# Shaping a minibinder for a YD repeat-containing protein

The target comes from a YD repeat-containing protein of Mucilaginibacter gracilis, and may be just one domain of it. The binding site combines a largely nonpolar helix near the N-terminus with more polar loops and strands. Facing it is a helical minibinder of 94 residues.

Target sequence: MALALTIGVAGAFATKAASHKSTAGVNYYWYDPSTGALLDPASSPTPPNGCPDEGTIECARGFVNQTDNPQGDTPDRIVNKLN

Starting binder: SKEEKEIELLVKKILYLLRDKELREKFFNFIAAVLNSSSDEEYVRAFYKFDNILSLYFKKHFPEDMKIFSKYFKSVEGMEKVFIKAIKEYEKLA

Folding the sequences together gives this model.
């Protein structure tokens, strides 16, 4: 198929997005940023309860793989809270 | 529609923020990471990695619009809607 003849970056991005129509998310191990504590031994695609993902105050740090240094390592996802 | 107007608002403001070189470079890295992703995990992670950065810029410059921003940036699906249009509009400016 000659689909690539006129596809720009926006078209390529939209095509990639169409191939990911599944609602299954990436699982993260969620850590408390102030204590470094693992908030749940099981990973989850959804942030912990009480982390609404609004505002600029870090509520939880998500890592695809568990880490020994959750406060120092660069997280794969950050979820914020208000206040 | 309301959704279309909200996305248009977000796109205009994101394009304004992309005048900052550092954010623009991260935007390009984000696009490349999405296009080169080989798994759902890599795909989703690329979105949230850029979201972590963009949300700080957006909050700093447009705090009054953070409710609209958060509505779409809570999920990869919402982010896809905004970024597809933002990339398209960015290409028109180049």
């Amino acid at each position: 198929m000659a689909l690539a003849l006129t596809i720009g970056v926006a078209g390529a991005f939209a095509t990639k997005a169409a191939s990911h129509k599944s609602t299954a998310g990436v699982n993260y191990y969620w850590y408390d940023p102030s204590t470094g504590a693992l908030l749940d031994p099981a990973s989850s695609p959804t942030p912990p309860n009480g982390c609404p993902d609004e505002g600029t105050i870090e509520c939880a740090r998500g890592f695809v793989n568990q880490t020994d240094n959750p406060q120092g390592d660069t997280p794969d996802r950050i979820v914020n809270k208000l206040n | 529609s309301k959704e279309e107007k909200e996305i248009e608002l977000l796109v205009k403001k994101i394009l304004y923020l992309l005048r900052d070189k550092e954010l623009r470079e991260k935007f390009f890295n984000f696009i490349a990471a999405v296009l080169n992703s080989s798994s759902d995990e890599e795909y989703v992670r690329a979105f949230y990695k850029f979201d972590n950065i963009l949300s700080l810029y957006f909050k700093k410059h447009f705090p009054e619009d953070m409710k609209i921003f958060s509505k779409y940036f809570k999920s990869v699906e919402g982010m896809e809607k905004v970024f597809i249009k933002a990339i398209k509009e960015y290409e028109k400016l180049a």

Every structure and outcome here is a computer's prediction, and none is a laboratory measurement. Each mutant is built on and compared with the reference, meaning the best design so far. All mutations are in the binder.

## Binder helices 3 and 5

What does S55R do in helix 3? Predicted binding stays about the same. Ser55 has no steady contact with the target, whereas the longer, positive arginine forms a salt bridge with target Asp53. Exposed charges are already well solvated by water, which may be why pairing them earns so little. The starting design remains the reference.

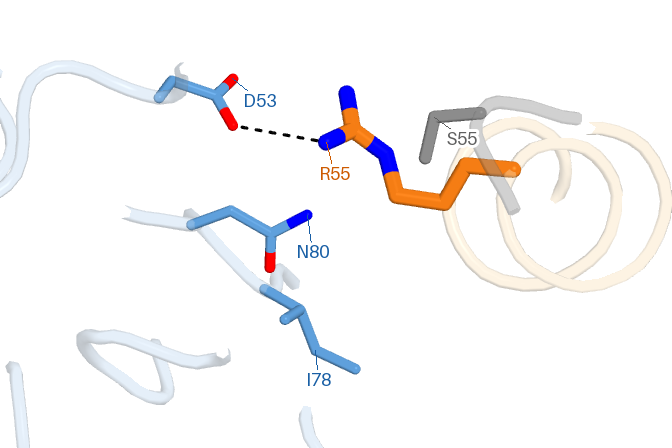
S55R near target Asp53, Ile78 and Asn80, with the old side chain gray, the new one orange and target residues blue. Throughout, dashed lines are the polar contacts of just the one model drawn; the text counts only contacts that most of the models share.

How does N52D+I87D, which puts an aspartate in each helix, fare? It is predicted to bind worse, and no reliable bound arrangement emerges. In the reference, Asn52 lies against target Ile78 and hydrogen-bonds to its backbone, while Ile87 covers target Val9, Ala10 and Phe13. Aspartate lacks asparagine's hydrogen-bond donor and is a poor partner for nonpolar surface. Either mutation could be responsible, and neither is kept.

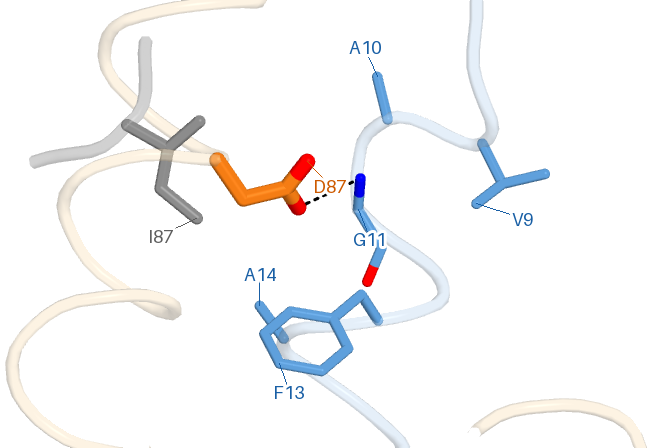
I87D beside target Val9, Ala10, Gly11, Phe13 and Ala14.

What happens with S55R+E80V? Computed binding goes up, and this mutant becomes the reference. Arg55 again pairs with target Asp53. In helix 5, Val80 replaces Glu80 against target Ala17, which binder Tyr43 now touches too. Since S55R alone makes little difference, the comparison points to E80V, at least alongside Arg55. An alanine's methyl group probably suits a nonpolar neighbor better than a charged one.

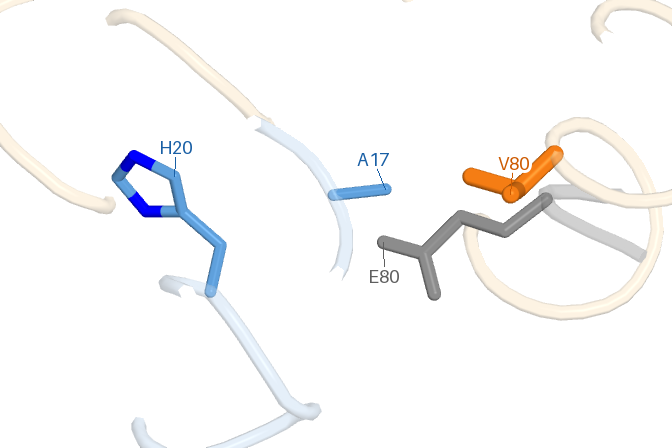
E80V with target Ala17 and His20.

Does K49R, exchanging one positive side chain for another in helix 3, change the picture? The prediction hardly moves. Lys49 only grazes target Asp76, while Arg49 rests against it and forms a salt bridge. Meanwhile, binder Arg45 loses contact with target Val64, so the two effects may cancel. The reference keeps its lysine.

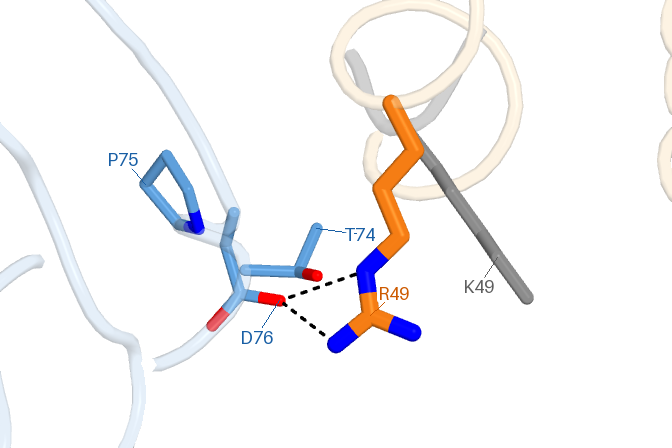
K49R next to target Thr74, Pro75 and Asp76.

## Binder helix 2, helix 3 and the loop between

What follows from L35E in helix 2? The mutation is expected to hurt, and the model cannot place the binder with confidence. Leu35 sits against Ala12 on the nonpolar face of the target's helix. Glutamate there would likely have to shed water without finding a compensating partner. Leucine stays.

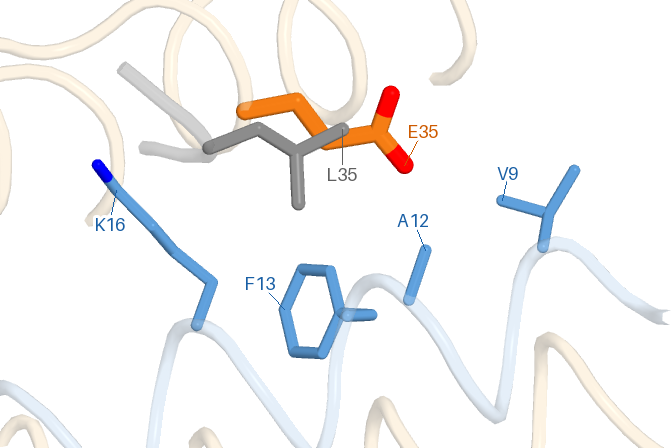
L35E among target Val9, Ala12, Phe13 and Lys16.

How about Y48R in helix 3? This is a predicted loss, so the reference is unchanged. Tyr48 lies along target Arg77, and Arg48 touches both that residue and target Asp76. Elsewhere, binder Arg55 loses its salt bridge to target Asp53, binder Lys74 leaves that same aspartate, and binder Arg45 leaves target Val64. An aromatic ring is a good partner for arginine, whereas a second positive charge may repel it and shift the binder.

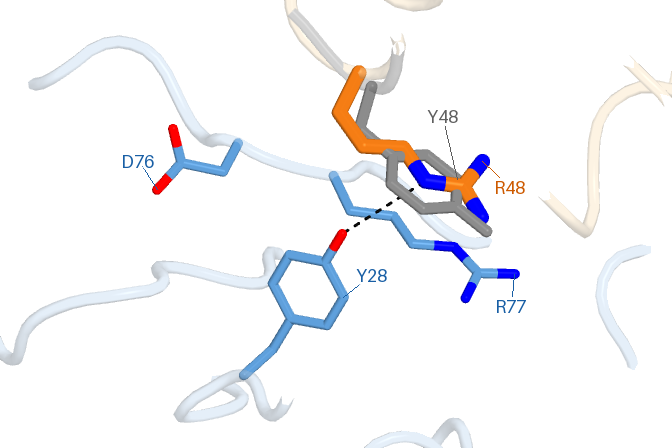
Y48R near target Tyr28, Asp76 and Arg77.

Where does Y43Q, nearer the start of helix 3, lead? Computed binding goes down, and the binder's position becomes uncertain. Tyr43 spreads across target Lys16, Ala17 and His20. Glutamine can form hydrogen bonds, but it probably cannot replace the broad, flat surface of a ring. The mutation is dropped.

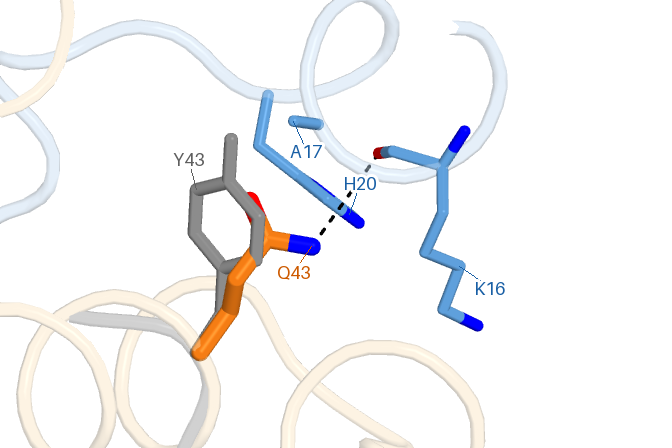
Y43Q facing target Lys16, Ala17 and His20.

And K59Q, toward the far end of the same helix? It is computed to be roughly neutral. Lys59 touches target Thr56 and hydrogen-bonds to its backbone, while Gln59 keeps only the packing. Binder Arg45 and Lys74 also lose their contacts with target Val64 and Asp53, respectively. None of these interactions seems essential, but the mutant does not displace the reference.

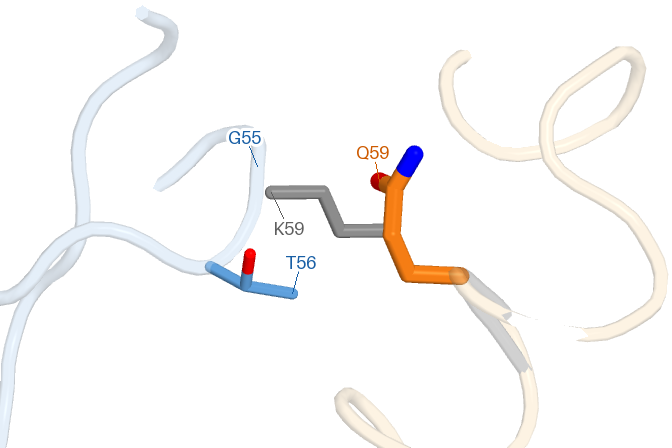
K59Q beside target Gly55 and Thr56, with the old binder overlaid on the new pose.

What is the effect of S37K, in the loop between helices 2 and 3? The mutant is predicted to bind worse, with no dependable model of the complex. Ser37 makes a backbone hydrogen bond to target Lys16. Lysine has the same backbone atoms, so the trouble presumably comes from its side chain, which could disturb the loop or bring like charges together. Serine is retained.

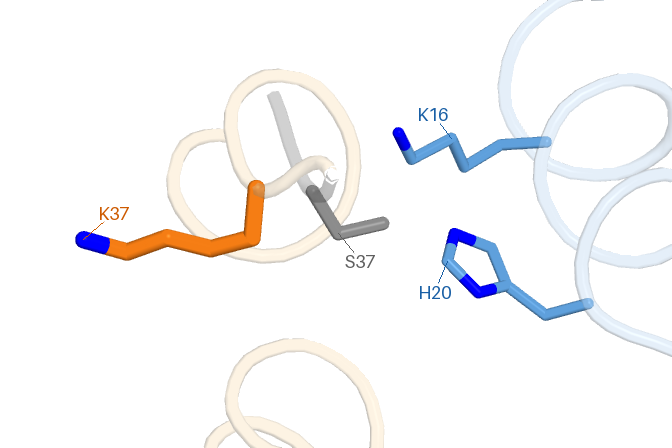
S37K close to target Lys16 and His20.

## The target's helix and neighboring loops

What does V44A do in helix 3? It brings a predicted gain and is carried forward. Val44 presses against target Val26, whereas Ala44 merely brushes target Tyr28, and binder Arg45 loses target Val64. Farther along, however, binder Arg55 gains a hydrogen bond to the backbone of target Gly55, and both Arg55 and binder Leu56 meet target Thr56. The smaller side chain may let the whole helix settle differently, so a mutation is worth judging beyond its own neighbors.

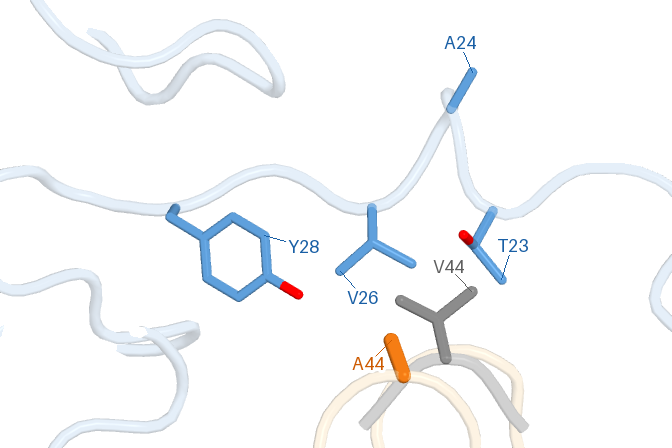
V44A with target Thr23, Ala24, Val26 and Tyr28.

How does I87M in helix 5 compare? It is computed to be unfavorable, and isoleucine stays. Both side chains touch target Val9, Ala10 and Phe13, so the contacts do not explain the difference. Flexible methionine may pay more to hold still than branched isoleucine does, suggesting that being nonpolar is not enough here.

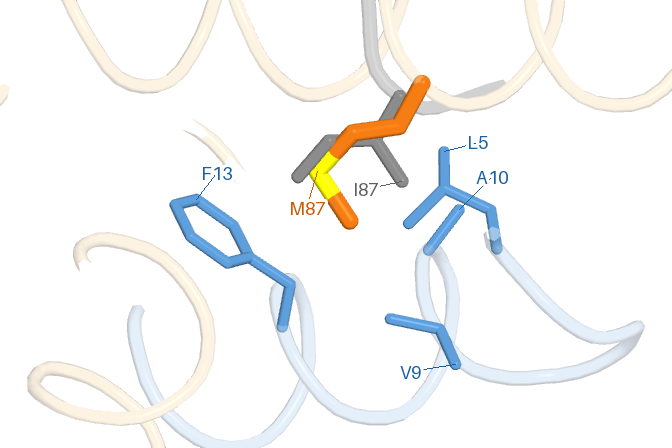
I87M against target Leu5, Val9, Ala10 and Phe13.

What does K49R do now that the reference carries Ala44? This time it is predicted to bind better, and it joins the reference. Lys49 has no lasting target contact. Arg49 forms a salt bridge with target Asp76, lies against Thr74, and hydrogen-bonds to the backbone of Thr74 and Pro75. Arginine's flat guanidinium group can serve several acceptors at once. Those backbone bonds are absent in the Val44 background, so V44A plausibly brings them within reach.

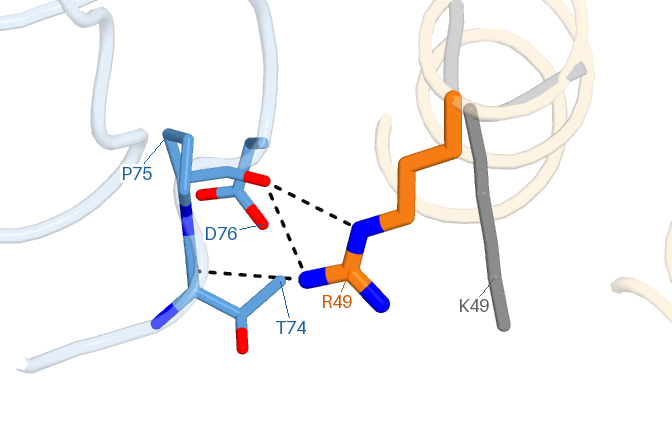
K49R alongside target Thr74, Pro75 and Asp76.

What comes of F47W, a larger ring in helix 3? Computed binding falls, and the reference keeps phenylalanine. Either ring touches target Phe13, but the surroundings change. With tryptophan, binder Ile31 and Leu35 gain contact with Phe13, while binder Phe83 and Ile84 lose it. The extra bulk appears to shift the target's ring toward helix 2 at the expense of helix 5.

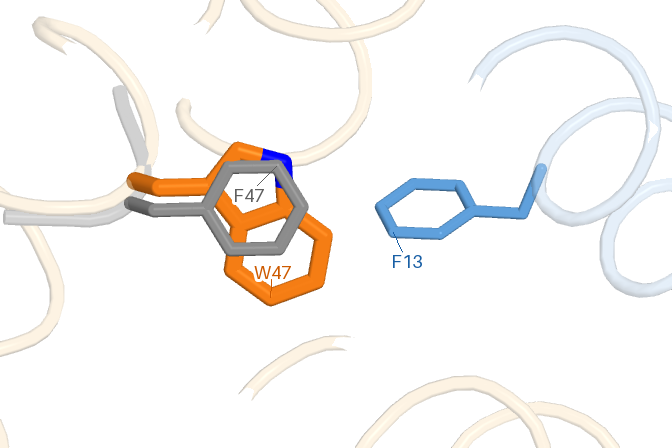
F47W next to target Phe13.

And what of Y43F, which removes a hydroxyl group? Predicted binding is essentially level, so Tyr43 remains. Both rings cover target Lys16, Ala17, His20 and Thr23. Read together with Y43Q, this suggests that the aromatic ring does the work and the hydroxyl adds little.

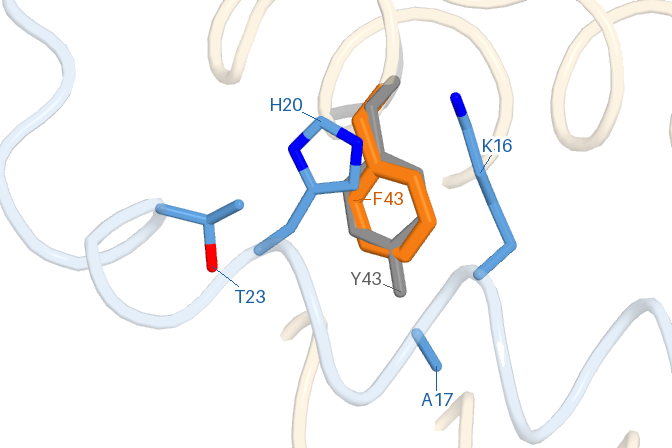
Y43F across target Lys16, Ala17, His20 and Thr23.

## The polar rim of the interface

Does E77D in helix 5 make a difference? Little change is predicted, and glutamate stays. Glu77 hydrogen-bonds to the backbone of target Thr23, while the shorter Asp77 gives up that bond and only skims target Lys21. Water can probably substitute for this bond at little cost.

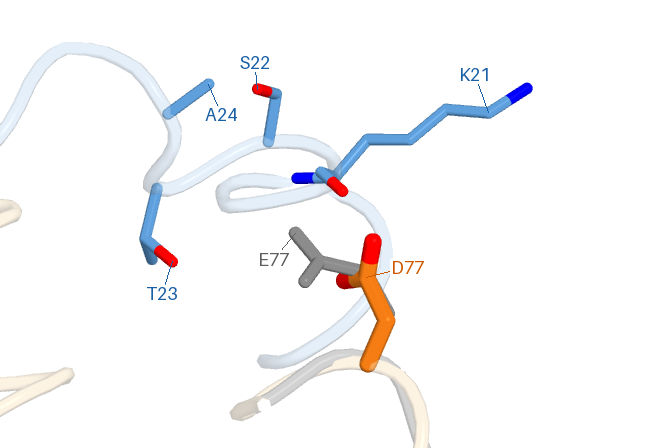
E77D near target Lys21, Ser22, Thr23 and Ala24.

What about K59A in helix 3? It is expected to help, and it enters the reference. Lys59 rests on target Thr56, which Ala59 scarcely reaches, so new contacts do not account for the result. Alanine favors helices and has no long side chain to immobilize. That could explain why it helps where glutamine, also flexible, is neutral, although the two mutants have different backgrounds.

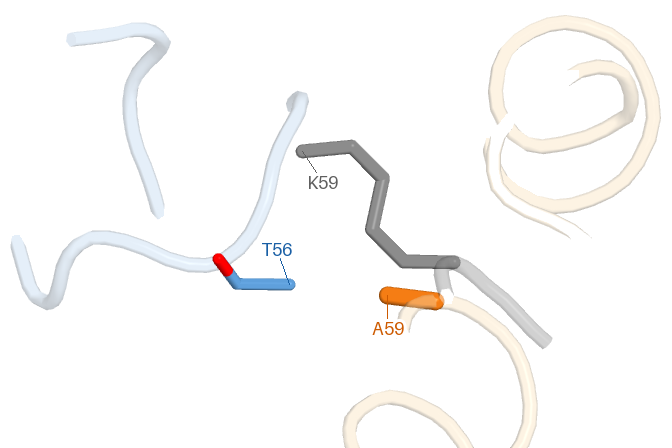
K59A beside target Thr56.

How does the same substitution play out in helix 5, as K88A? Computed binding holds steady. Lys88 and Ala88 each make only glancing contact with target Ala10, so there seems to be little to gain or lose. Lysine is kept.

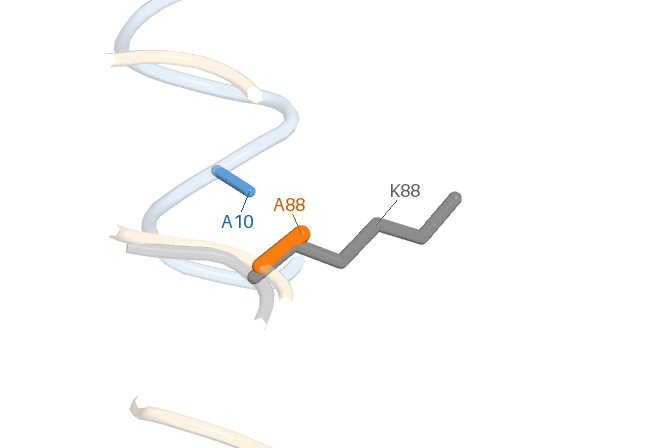
K88A by target Ala10.

What happens when R49K returns lysine to helix 3? The result is a predicted loss. The salt bridge with target Asp76, the packing on Thr74 and the backbone bonds to Thr74 and Pro75 all disappear, and Lys49 finds no stable partner. Because the charge is unchanged, arginine's reach and hydrogen-bonding geometry are the likely difference. Arg49 stays.

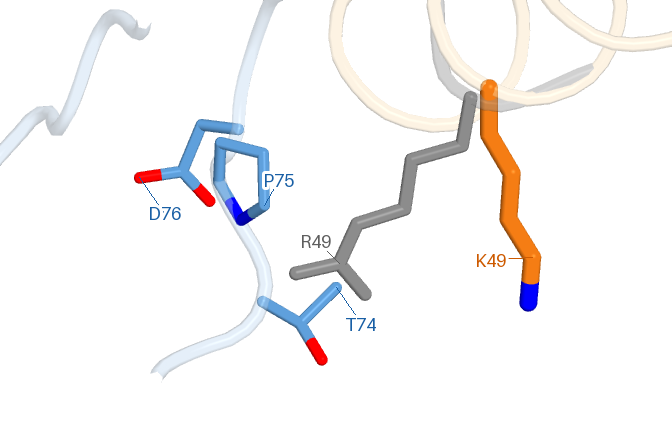
R49K with target Thr74, Pro75 and Asp76.

What does V76P do near the start of helix 5? It is computed to be favorable and becomes the reference. Val76 hardly touches target Thr23, whereas Pro76 sits against it. Binder Glu77 regains its bond to the Thr23 backbone, and binder Lys88 meets target Ala10. Binder Lys74 trades packing on target Asp53 and a salt bridge with Glu54 for a bond to the Asp53 backbone, and binder Arg55 loses its salt bridge. Proline is often comfortable in a helix's first turn, where its rigidity may position the neighboring residues.

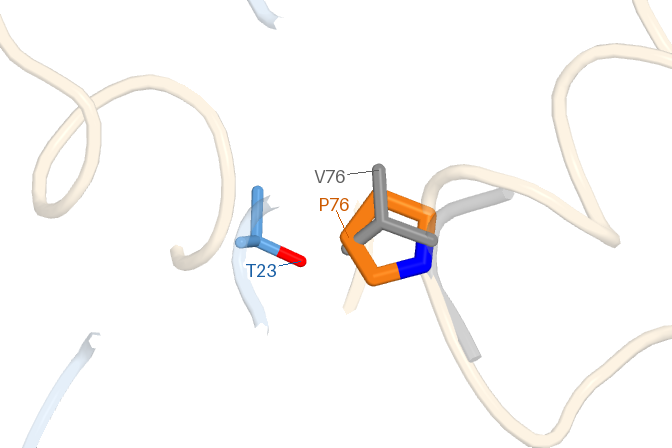
V76P against target Thr23.

## The interface as a whole

The best design carries V44A+K49R+S55R+K59A+V76P+E80V. It is predicted to bind far better than the starting binder, and its interface is modelled with confidence.

Final binder: SKEEKEIELLVKKILYLLRDKELREKFFNFIAAVLNSSSDEEYARAFYRFDNILRLYFAKHFPEDMKIFSKYFKSPEGMVKVFIKAIKEYEKLA

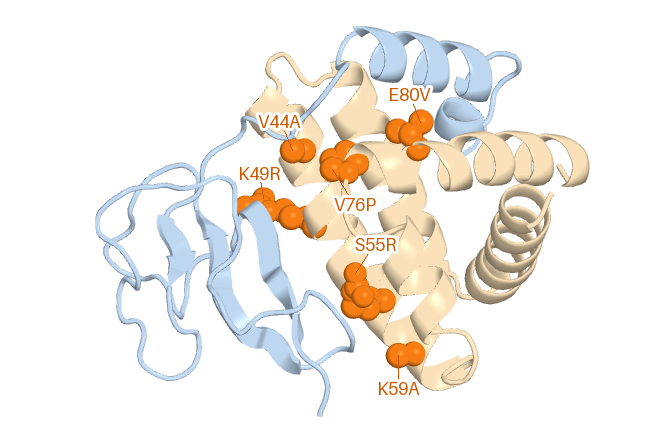
The final complex, with the target pale blue, the binder pale orange and side chains that differ from the start shown as orange spheres.

The predictions favor a close nonpolar fit around the target's helix. Target Phe13 is enclosed by binder Phe30, Ile31, Val34, Phe47, Phe83, Ile84 and Ile87, with Leu35 on target Ala12 and Val80 on target Ala17. Binder Glu91 bonds to the backbone of target Val9 and Ala10. Shape appears to matter here, since phenylalanine is preferred to tryptophan at binder position 47, and isoleucine to methionine at 87.

Beyond that core, the predictions favor an aromatic ring at binder position 43, over target Lys16 and His20, and tyrosine at 48, against target Arg77. They also favor small alanines at 44 and 59, proline at 76 and, once Ala44 is present, arginine at 49 to engage target Thr74, Pro75 and Asp76.

They argue against an acid facing the nonpolar helix, as at binder position 35, and against positive side chains at 37 and 48, near the target's own positive residues. Single polar contacts at the rim seem to count for little in computed binding, so they are best weighed against how the rest of the binder sits.